Mutations in a minibinder directed at a Trp operon repressor family protein

The target, a Trp operon repressor family protein from the Terrabacteria group, has the sequence MNPKLKTHDTDLLCEAILSLQTVDECYAFLEDILTISELQSIAQRLAVARMLDEGQTYDDIEKVTGASSATISRVKRCLSFGADGYRIVLDRTKK

The starting binder, of 89 residues, has the sequence SREEVRKILERILRIVKFYEDILFNLLQEAKNGNPEALAIMKIIHILFGESEDPDDVNNYKSQYITVQEIMDVLYDIHEALEKAIKALQ

Co-folded model of the target and the binder:
């Protein structure tokens, strides 16, 4: 983990996220703390990560998600060399 | 002309993407234990890292963070170029 991320406030945010128990609670919290644009960007990154993990091409990912090639490359780097956060979530939410 | 500027930005974008690929491959080779890649990782961290702690200079996780921060700058430039090119079409 990058030590620049860890502060008292970021710890509290992680604890708040862990307290959410339903999809409805997640929507309520995310709607309150994020703008629509911010939420759409975060959701897009997760969709990109899922498609990259499935082996989809940049062209297909761009068509389906609308993400730029810069966004796709950024997510690809995080999947390969990040903190494993995408891996954790993708493994737990795969069908 | 708008077309000439667009073509120059596209050339710059290709160069940026090339360096994104180089750094991605560097991270992969370092993860695989390639000694030349590990040496390059350390040199980049010495040149671009913000720590003067000798223990941090040799820390592999800190070296990876430095290279990834450089890649994030390249991704920001990449995004800006794509937007500028689109605006000139």
């Amino acid at each position: 983990m990058n030590p620049k991320l860890k502060t008292h406030d970021t710890d509290l945010l992680c604890e708040a996220i862990l307290s959410l128990q339903t999809v409805d609670e997640c929507y309520a919290f995310l709607e309150d703390i994020l703008t629509i644009s911010e939420l759409q960007s975060i959701a897009q990154r997760l969709a990109v990560a899922r498609m990259l993990d499935e082996g989809q091409t940049y062209d297909d990912i761009e068509k389906v998600t609308g993400a730029s090639s810069a966004t796709i490359s950024r997510v690809k780097r995080c999947l390969s060399f990040g903190a494993d956060g995408y891996r954790i979530v993708l493994d737990r939410t795969k069908k | 002309s708008r077309e000439e500027v667009r073509k120059i930005l596209e050339r710059i974008l290709r160069i940026v993407k090339f360096y994104e690929d180089i750094l991605f491959n560097l991270l992969q080779e370092a993860k695989n234990g390639n000694p030349e890649a590990l040496a390059i990782m350390k040199i980049i961290h010495i040149l671009f890292g913000e720590s003067e702690d000798p223990d941090d200079v040799n820390n592999y996780k800190s070296q990876y963070i430095t290279v990834q921060e450089i890649m994030d700058v390249l991704y920001d430039i990449h995004e800006a170029l794509e937007k500028a090119i689109k605006a000139l079409q």

The site comprises the target's N-terminal residues, Met1 to Lys4, and a mostly helical stretch from Ser68 to Gly82. This stretch presents small residues at one end, basic Arg74, Lys76 and Arg77 in the middle, and aromatic Phe81 near the other end. The binder meets it mainly with helix 1 (including positions 24 to 28) and helix 4 (including positions 64 to 82). All structures and binding effects described here are predicted by computation, not measured. Each mutant is made from the current lead, initially the starting binder, and compared with it.

The first mutant has leucine in place of Ile65, arginine in place of Gln68 and methionine in place of Glu82. Ile65 rests against target Asn2, Gln68 hydrogen-bonds to target Arg77 and the Phe81 backbone, and Glu82 hydrogen-bonds to target Ser69. The predicted effect on binding is strongly detrimental. Leu65 keeps its contact, but Met82 only grazes Ser69, and Arg68 loses Phe81 while bringing a positive charge close to Arg77. Repulsion is a plausible cause, although the mutations are not separated.

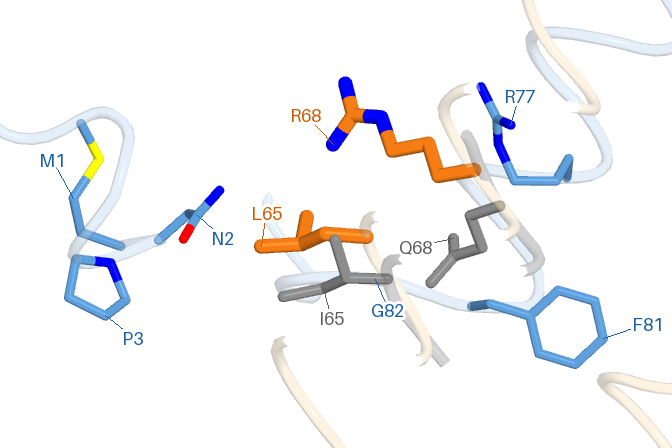
Arginine in place of Gln68 and leucine in place of Ile65 near target Asn2, Arg77 and Phe81, with old side chains gray, new ones orange and target residues blue. Here and below, any dashes link polar atoms that lie close in one sampled model; a bond that most other predictions lack is treated as absent in the text.

The next mutant has tyrosine in place of Ile65, beside target Asn2, and leucine in place of Glu82, the partner of target Ser69. Introduced into the binder, the pair gives a predicted affinity that is conserved, and the lead is unchanged. Tyr65 lies along target Met1 to Pro3 and hydrogen-bonds to the backbone there, while Leu82 gives up the bond to Ser69. A gain and a loss may cancel, or both may be small.

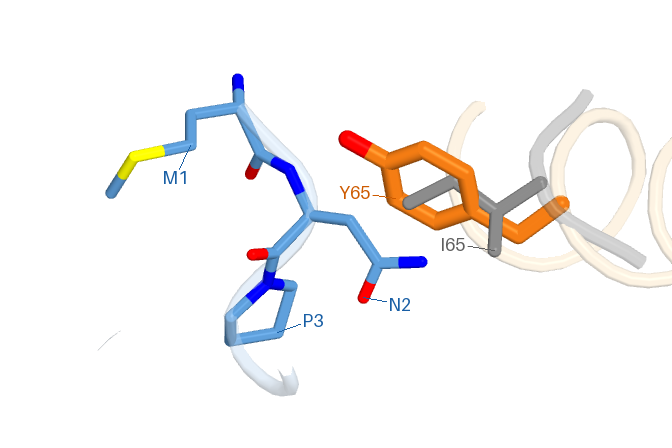
Tyrosine in place of Ile65, with target Met1, Asn2 and Pro3.

Glutamine in place of Ile65, next to target Asn2, is combined with arginine in place of Gln68, which touches target Arg77 and Phe81. For this combination, modelled binding gets worse. Gln65 still meets Asn2, but Arg68 again sits near Arg77 and loses Phe81. The recurrence, this time with Glu82 intact, suggests that a positive charge is poorly suited to position 68.

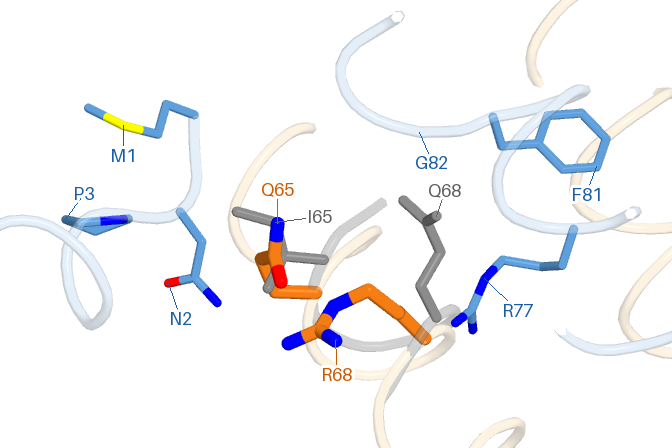
Arginine in place of Gln68 and glutamine in place of Ile65, with target Asn2, Arg77 and Phe81.

Tyrosine in place of Ile65, by target Asn2, is next paired with phenylalanine in place of Gln68, by target Arg77 and Phe81. In models of the complex, this variant binds more favorably and becomes the current lead. Tyr65 repeats its contacts with the target's N terminus. Phe68 lies against target Arg77, Phe81 and Gly82 and makes a backbone hydrogen bond to Arg77. An uncharged ring can suit both an arginine and an aromatic neighbor. Since Tyr65 brought no net gain alongside Leu82, Phe68 is the likelier contributor, but it is not tested alone.

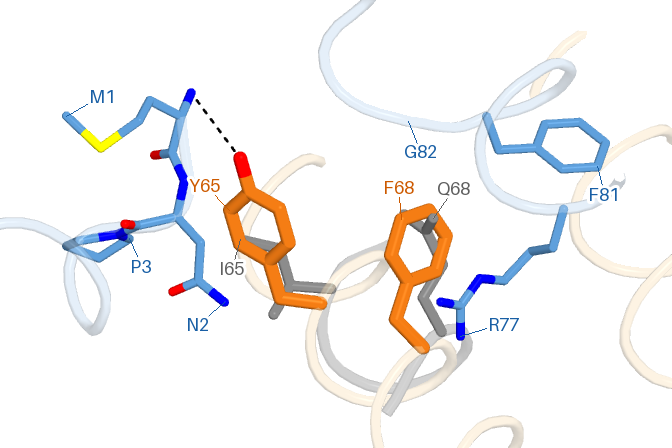
Phenylalanine in place of Gln68 and tyrosine in place of Ile65, with target Met1 to Pro3, Arg77, Phe81 and Gly82.

The following mutant has lysine in place of Gln28, glutamate in place of Ala39 and aspartate in place of Glu50. Gln28 contacts target Phe81, Ala39 in helix 2 has no lasting target contact, and Glu50, in a loop, forms a salt bridge with target Lys4. By prediction, the set seems binding-neutral, and it is not kept. Lys28 only brushes Phe81, Glu39 remains out of contact, and Asp50 preserves the salt bridge. Either acid appears able to reach Lys4.

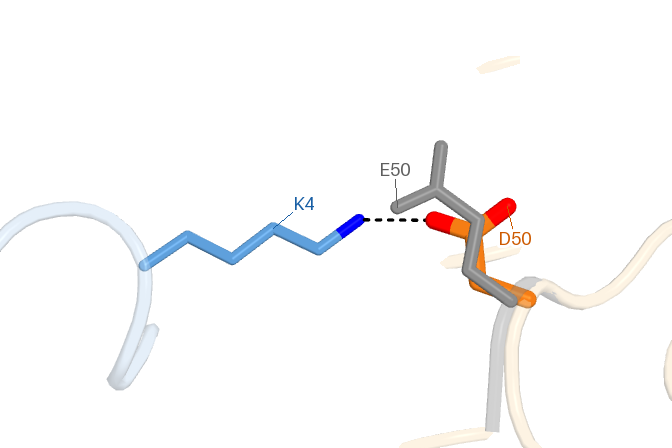
Aspartate in place of Glu50, with target Lys4.

Tyrosine in place of Lys17, threonine in place of Gln28 and lysine in place of Tyr65 are introduced together. The old residues respectively graze target Ser69, touch target Phe81 and cover the target's N terminus. The computed effect on binding is detrimental. Tyr17 gains a hydrogen bond to Ser69, but Thr28 scarcely reaches Phe81. Lys65 loses the tyrosine's contacts and sits near target Lys4, whose salt bridge with binder Glu69 disappears. The added charge probably disturbs this basic part of the site.

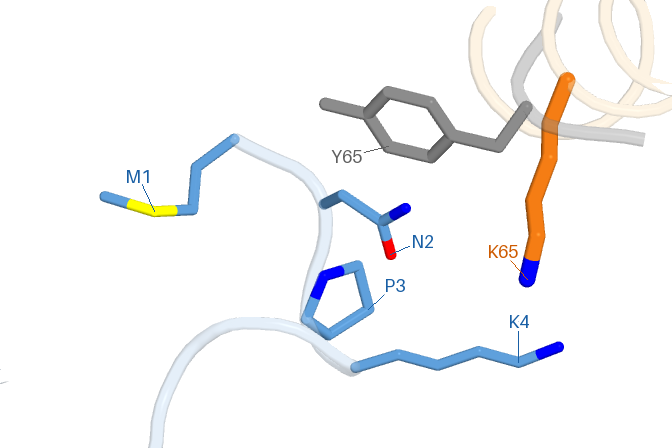
Lysine in place of Tyr65, with target Met1 to Lys4.

Another mutant has tyrosine in place of Phe68, which lies against target Arg77, Phe81 and Gly82, and lysine in place of Glu82, bonded to target Ser69. Together they give a predicted affinity that is severely compromised. No reliable arrangement of the complex emerges, so contacts cannot explain the result. The added hydroxyl, the charge reversal or both could be responsible.

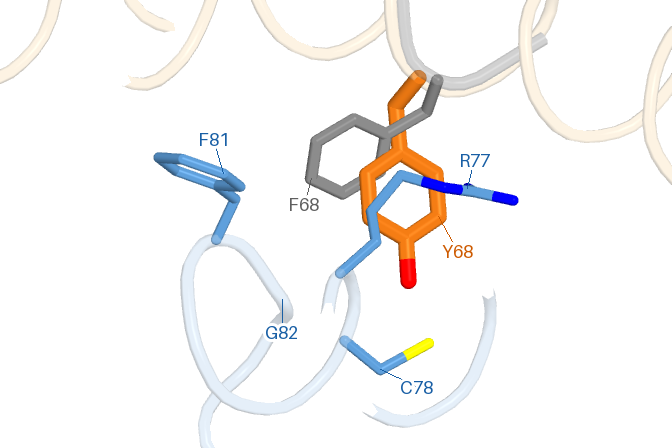
Tyrosine in place of Phe68, with target Arg77, Cys78, Phe81 and Gly82.

Glutamate in place of Phe24 is accompanied by lysine in place of Gln28 and leucine in place of Met71. Phe24 nestles among target Lys76, Arg77, Ser80 and Phe81, while Gln28 touches Phe81 and Met71 touches Arg77. Here, modelled binding gets much worse. All three new side chains make only marginal contact, and binder Phe68 and Tyr75 also lose interactions with Arg77. Lys28 appeared in a neutral mutant, so suspicion falls on positions 24 and 71. Despite the basic surroundings, an acid apparently cannot stand in for the ring's broad nonpolar surface.

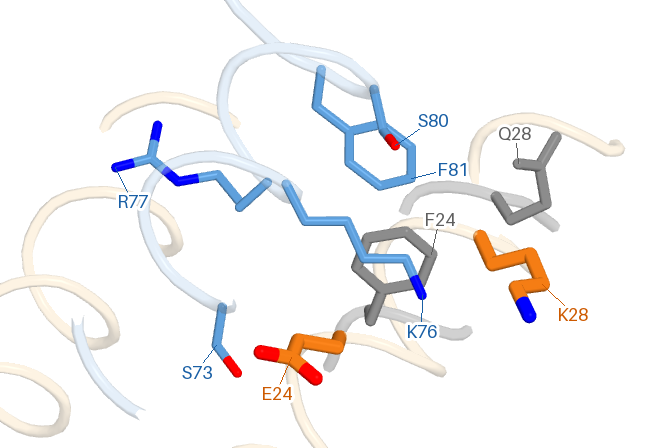
Glutamate in place of Phe24 and lysine in place of Gln28, with target Ser73, Lys76, Arg77, Ser80 and Phe81.

Tyrosine in place of Leu27, a neighbor of target Phe81, comes with arginine in place of Glu50, the partner of target Lys4. In the modelled complex, this variant binds far less favorably than the current lead. Arg50 loses the salt bridge. Tyr27 still touches Phe81, but binder Phe68 no longer does, and binder Phe24 loses target Arg77. Crowding by the larger ring and loss of the charge pair may both contribute.

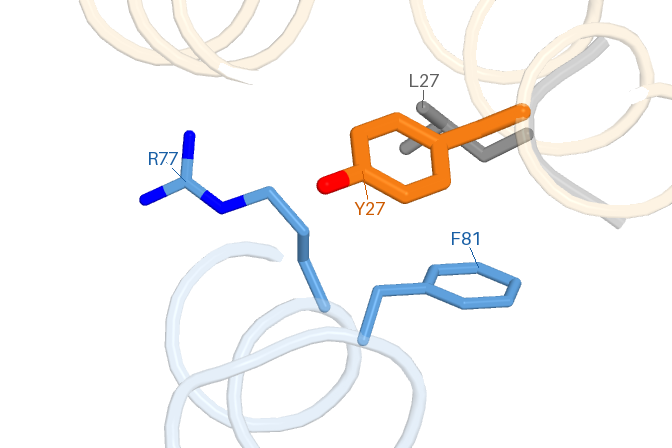
Tyrosine in place of Leu27, with target Arg77 and Phe81.

The next pair is leucine in place of Asp76, which forms a salt bridge with target Arg74, and arginine in place of His78, which contacts target Ser69 and Ala70. In the prediction, the pair seems to hurt binding. Arg78 hydrogen-bonds to target Ser69 and Ser73, but Leu76 has no stable partner. Binder Tyr75 exchanges its contacts with target Ser73 and Arg77 for target Arg45 and Ala70. The new bonds apparently do not make up for the lost salt bridge and this rearrangement.

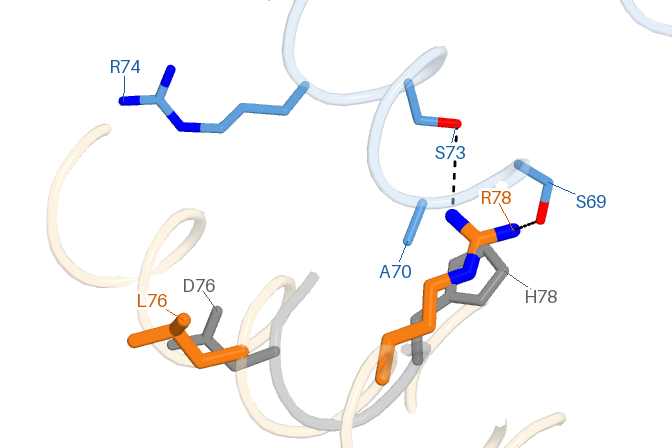
Arginine in place of His78 and leucine in place of Asp76, with target Ser69, Ala70, Ser73 and Arg74.

Valine in place of Leu27 and tryptophan in place of Phe68 alter two residues that flank target Phe81. Their predicted effect on binding is detrimental. Val27 still meets Phe81, and Trp68 keeps the phenylalanine's contacts while adding target Cys78. The contacts do not account for the decline, though the shorter valine or bulkier tryptophan may fit less well.

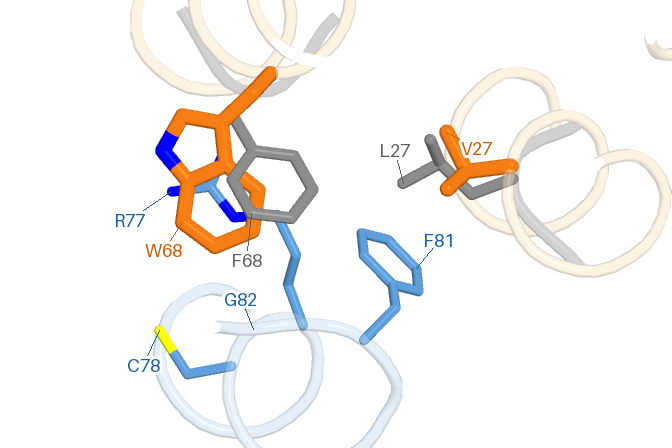
Tryptophan in place of Phe68 and valine in place of Leu27, with target Arg77, Cys78, Phe81 and Gly82.

Lysine in place of Phe24, which sits among target Lys76, Arg77, Ser80 and Phe81, is combined with phenylalanine in place of Tyr65, at the target's N terminus. With these in the binder, computed affinity is severely compromised. The complex cannot be modelled with confidence, so any explanation is tentative. Phe65 lacks the tyrosine's hydroxyl, but Lys24 is the more drastic change, replacing a ring with a positive charge beside basic residues.

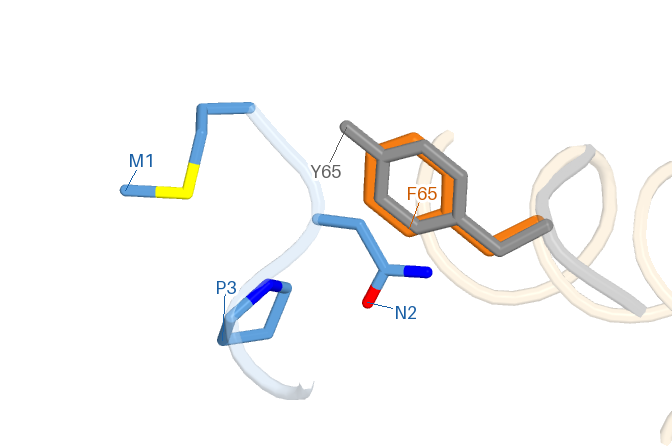
Phenylalanine in place of Tyr65, with target Met1, Asn2 and Pro3.

A further mutant has tyrosine in place of Leu27, glutamine in place of Glu50 and phenylalanine in place of Tyr75. Leu27 touches target Phe81, Glu50 pairs with target Lys4, and Tyr75 lies along target Ser73, Arg74 and Arg77, hydrogen-bonding to the Ser73 backbone. With this set, predicted binding gets much worse. Phe75 keeps the packing but not the hydrogen bond, Gln50 loses Lys4, and Tyr27 stays on Phe81 while binder Phe68 loses some contacts. Both mutants with Tyr27 also lack an acid at position 50, so those effects cannot be told apart.

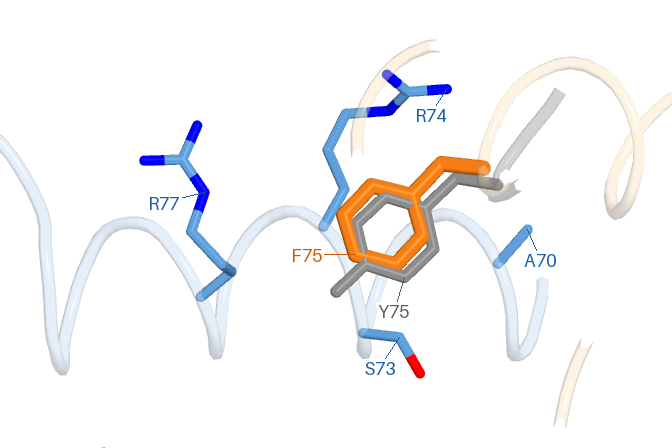
Phenylalanine in place of Tyr75, with target Ala70, Ser73, Arg74 and Arg77.

Glutamate in place of Asp56 and threonine in place of Val73, in helices 3 and 4 and without lasting target contacts, join leucine in place of Glu82, bonded to target Ser69. In models of the complex, this variant binds more favorably and becomes the current lead. Glu56 and Thr73 remain out of contact, Leu82 only skims target Ser68 to Ala70, and binder Leu27 now reaches target Arg77. These contacts offer no clear explanation, but the bond from Glu82 appears dispensable.

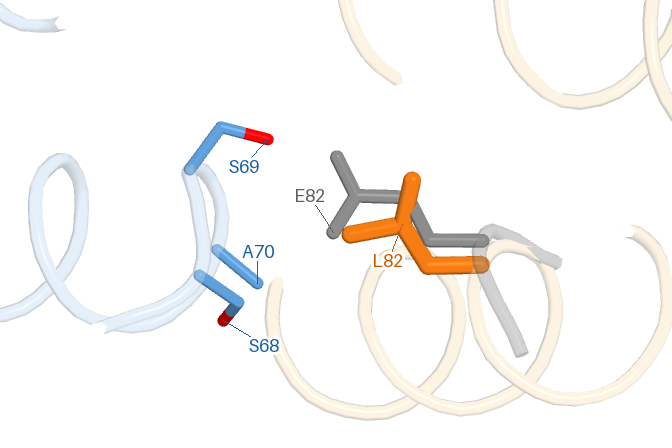
Leucine in place of Glu82, with target Ser68, Ser69 and Ala70.

Glutamine is then placed at both Leu27, which touches target Arg77 and Phe81, and Glu79, which hydrogen-bonds to target Ser68 and contacts Ala70. By prediction, the pair seems to hurt binding badly. No dependable model of the complex results, leaving the cause uncertain. Gln27 puts a polar group in a nonpolar cluster, and Gln79 is likely a weaker hydrogen-bond acceptor than glutamate.

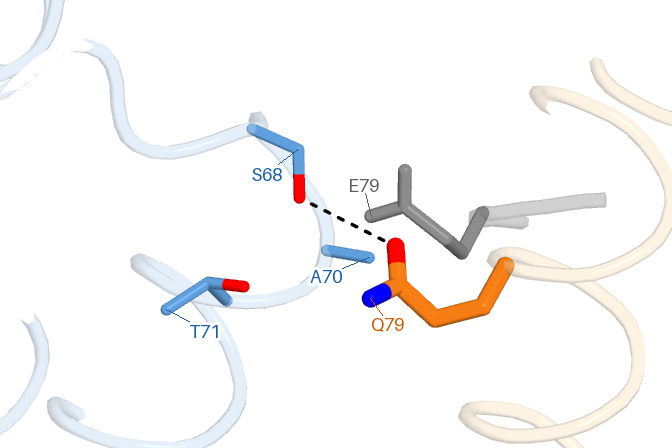
Glutamine in place of Glu79, with target Ser68, Ala70 and Thr71.

Aspartate in place of Glu50, the partner of target Lys4, is combined with lysine in place of Tyr64, which has no lasting target contact. The predicted effect on binding is favorable, and both mutations are kept. Asp50 retains the salt bridge, Lys64 hydrogen-bonds to the backbone of target Phe81, and binder Lys31 does the same with target Ser80. Lysines may suit the exposed carbonyls at this end of the target helix. Asp50 earlier appeared in a neutral mutant, which points toward Lys64 without isolating it.

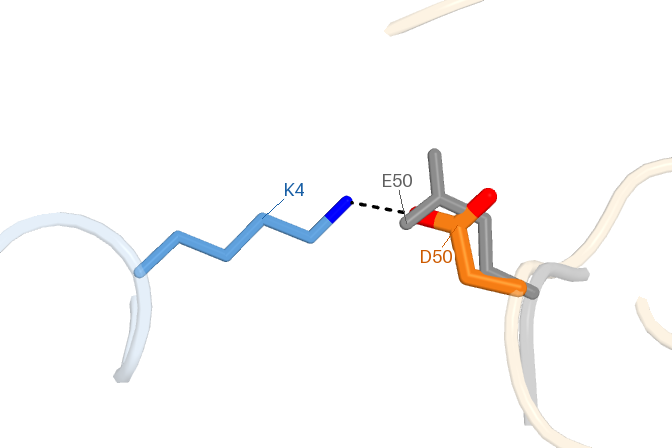
Aspartate in place of Glu50, with target Lys4.

This last mutant is the best design overall, with a confidently modelled interface and predicted binding far better than at the start. It carries Asp50, Glu56, Lys64, Tyr65, Phe68, Thr73 and Leu82, and its sequence is SREEVRKILERILRIVKFYEDILFNLLQEAKNGNPEALAIMKIIHILFGDSEDPDEVNNYKSQKYTVFEIMDTLYDIHEALLKAIKALQ

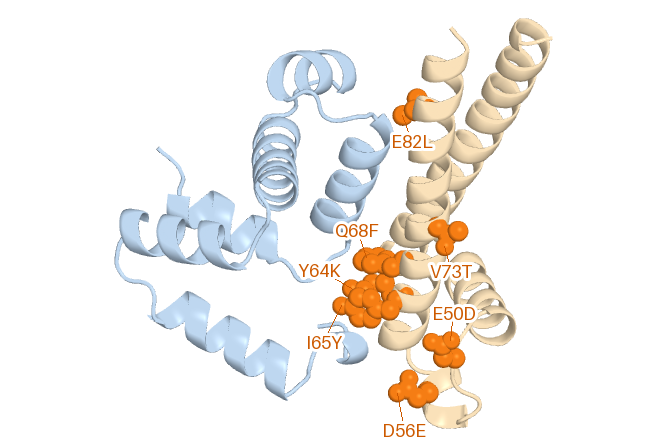
The final complex, with the target pale blue, the binder pale orange and side chains that differ from the start as orange spheres.

The predictions favor a binder that surrounds target Arg77 and Phe81 with nonpolar side chains: phenylalanine at 24 and 68, leucine at 27 and methionine at 71. They favor acids at binder positions 50 and 69 for target Lys4, and at 72 and 76 for target Arg74, with Asp72 also pairing with Arg77. Binder Tyr65, Tyr75, His78 and Glu79 supply hydrogen bonds along the site, and Lys31 and Lys64 reach the target backbone at Ser80 and Phe81. Binder position 82 accepts leucine, and position 28 appears tolerant of lysine. Although the mutations were always tested in combination, the predictions argue against a charge at 24, a positive charge at 65 or 68, larger rings at 68, replacement of Leu27, and removal of the acids at 50 and 76.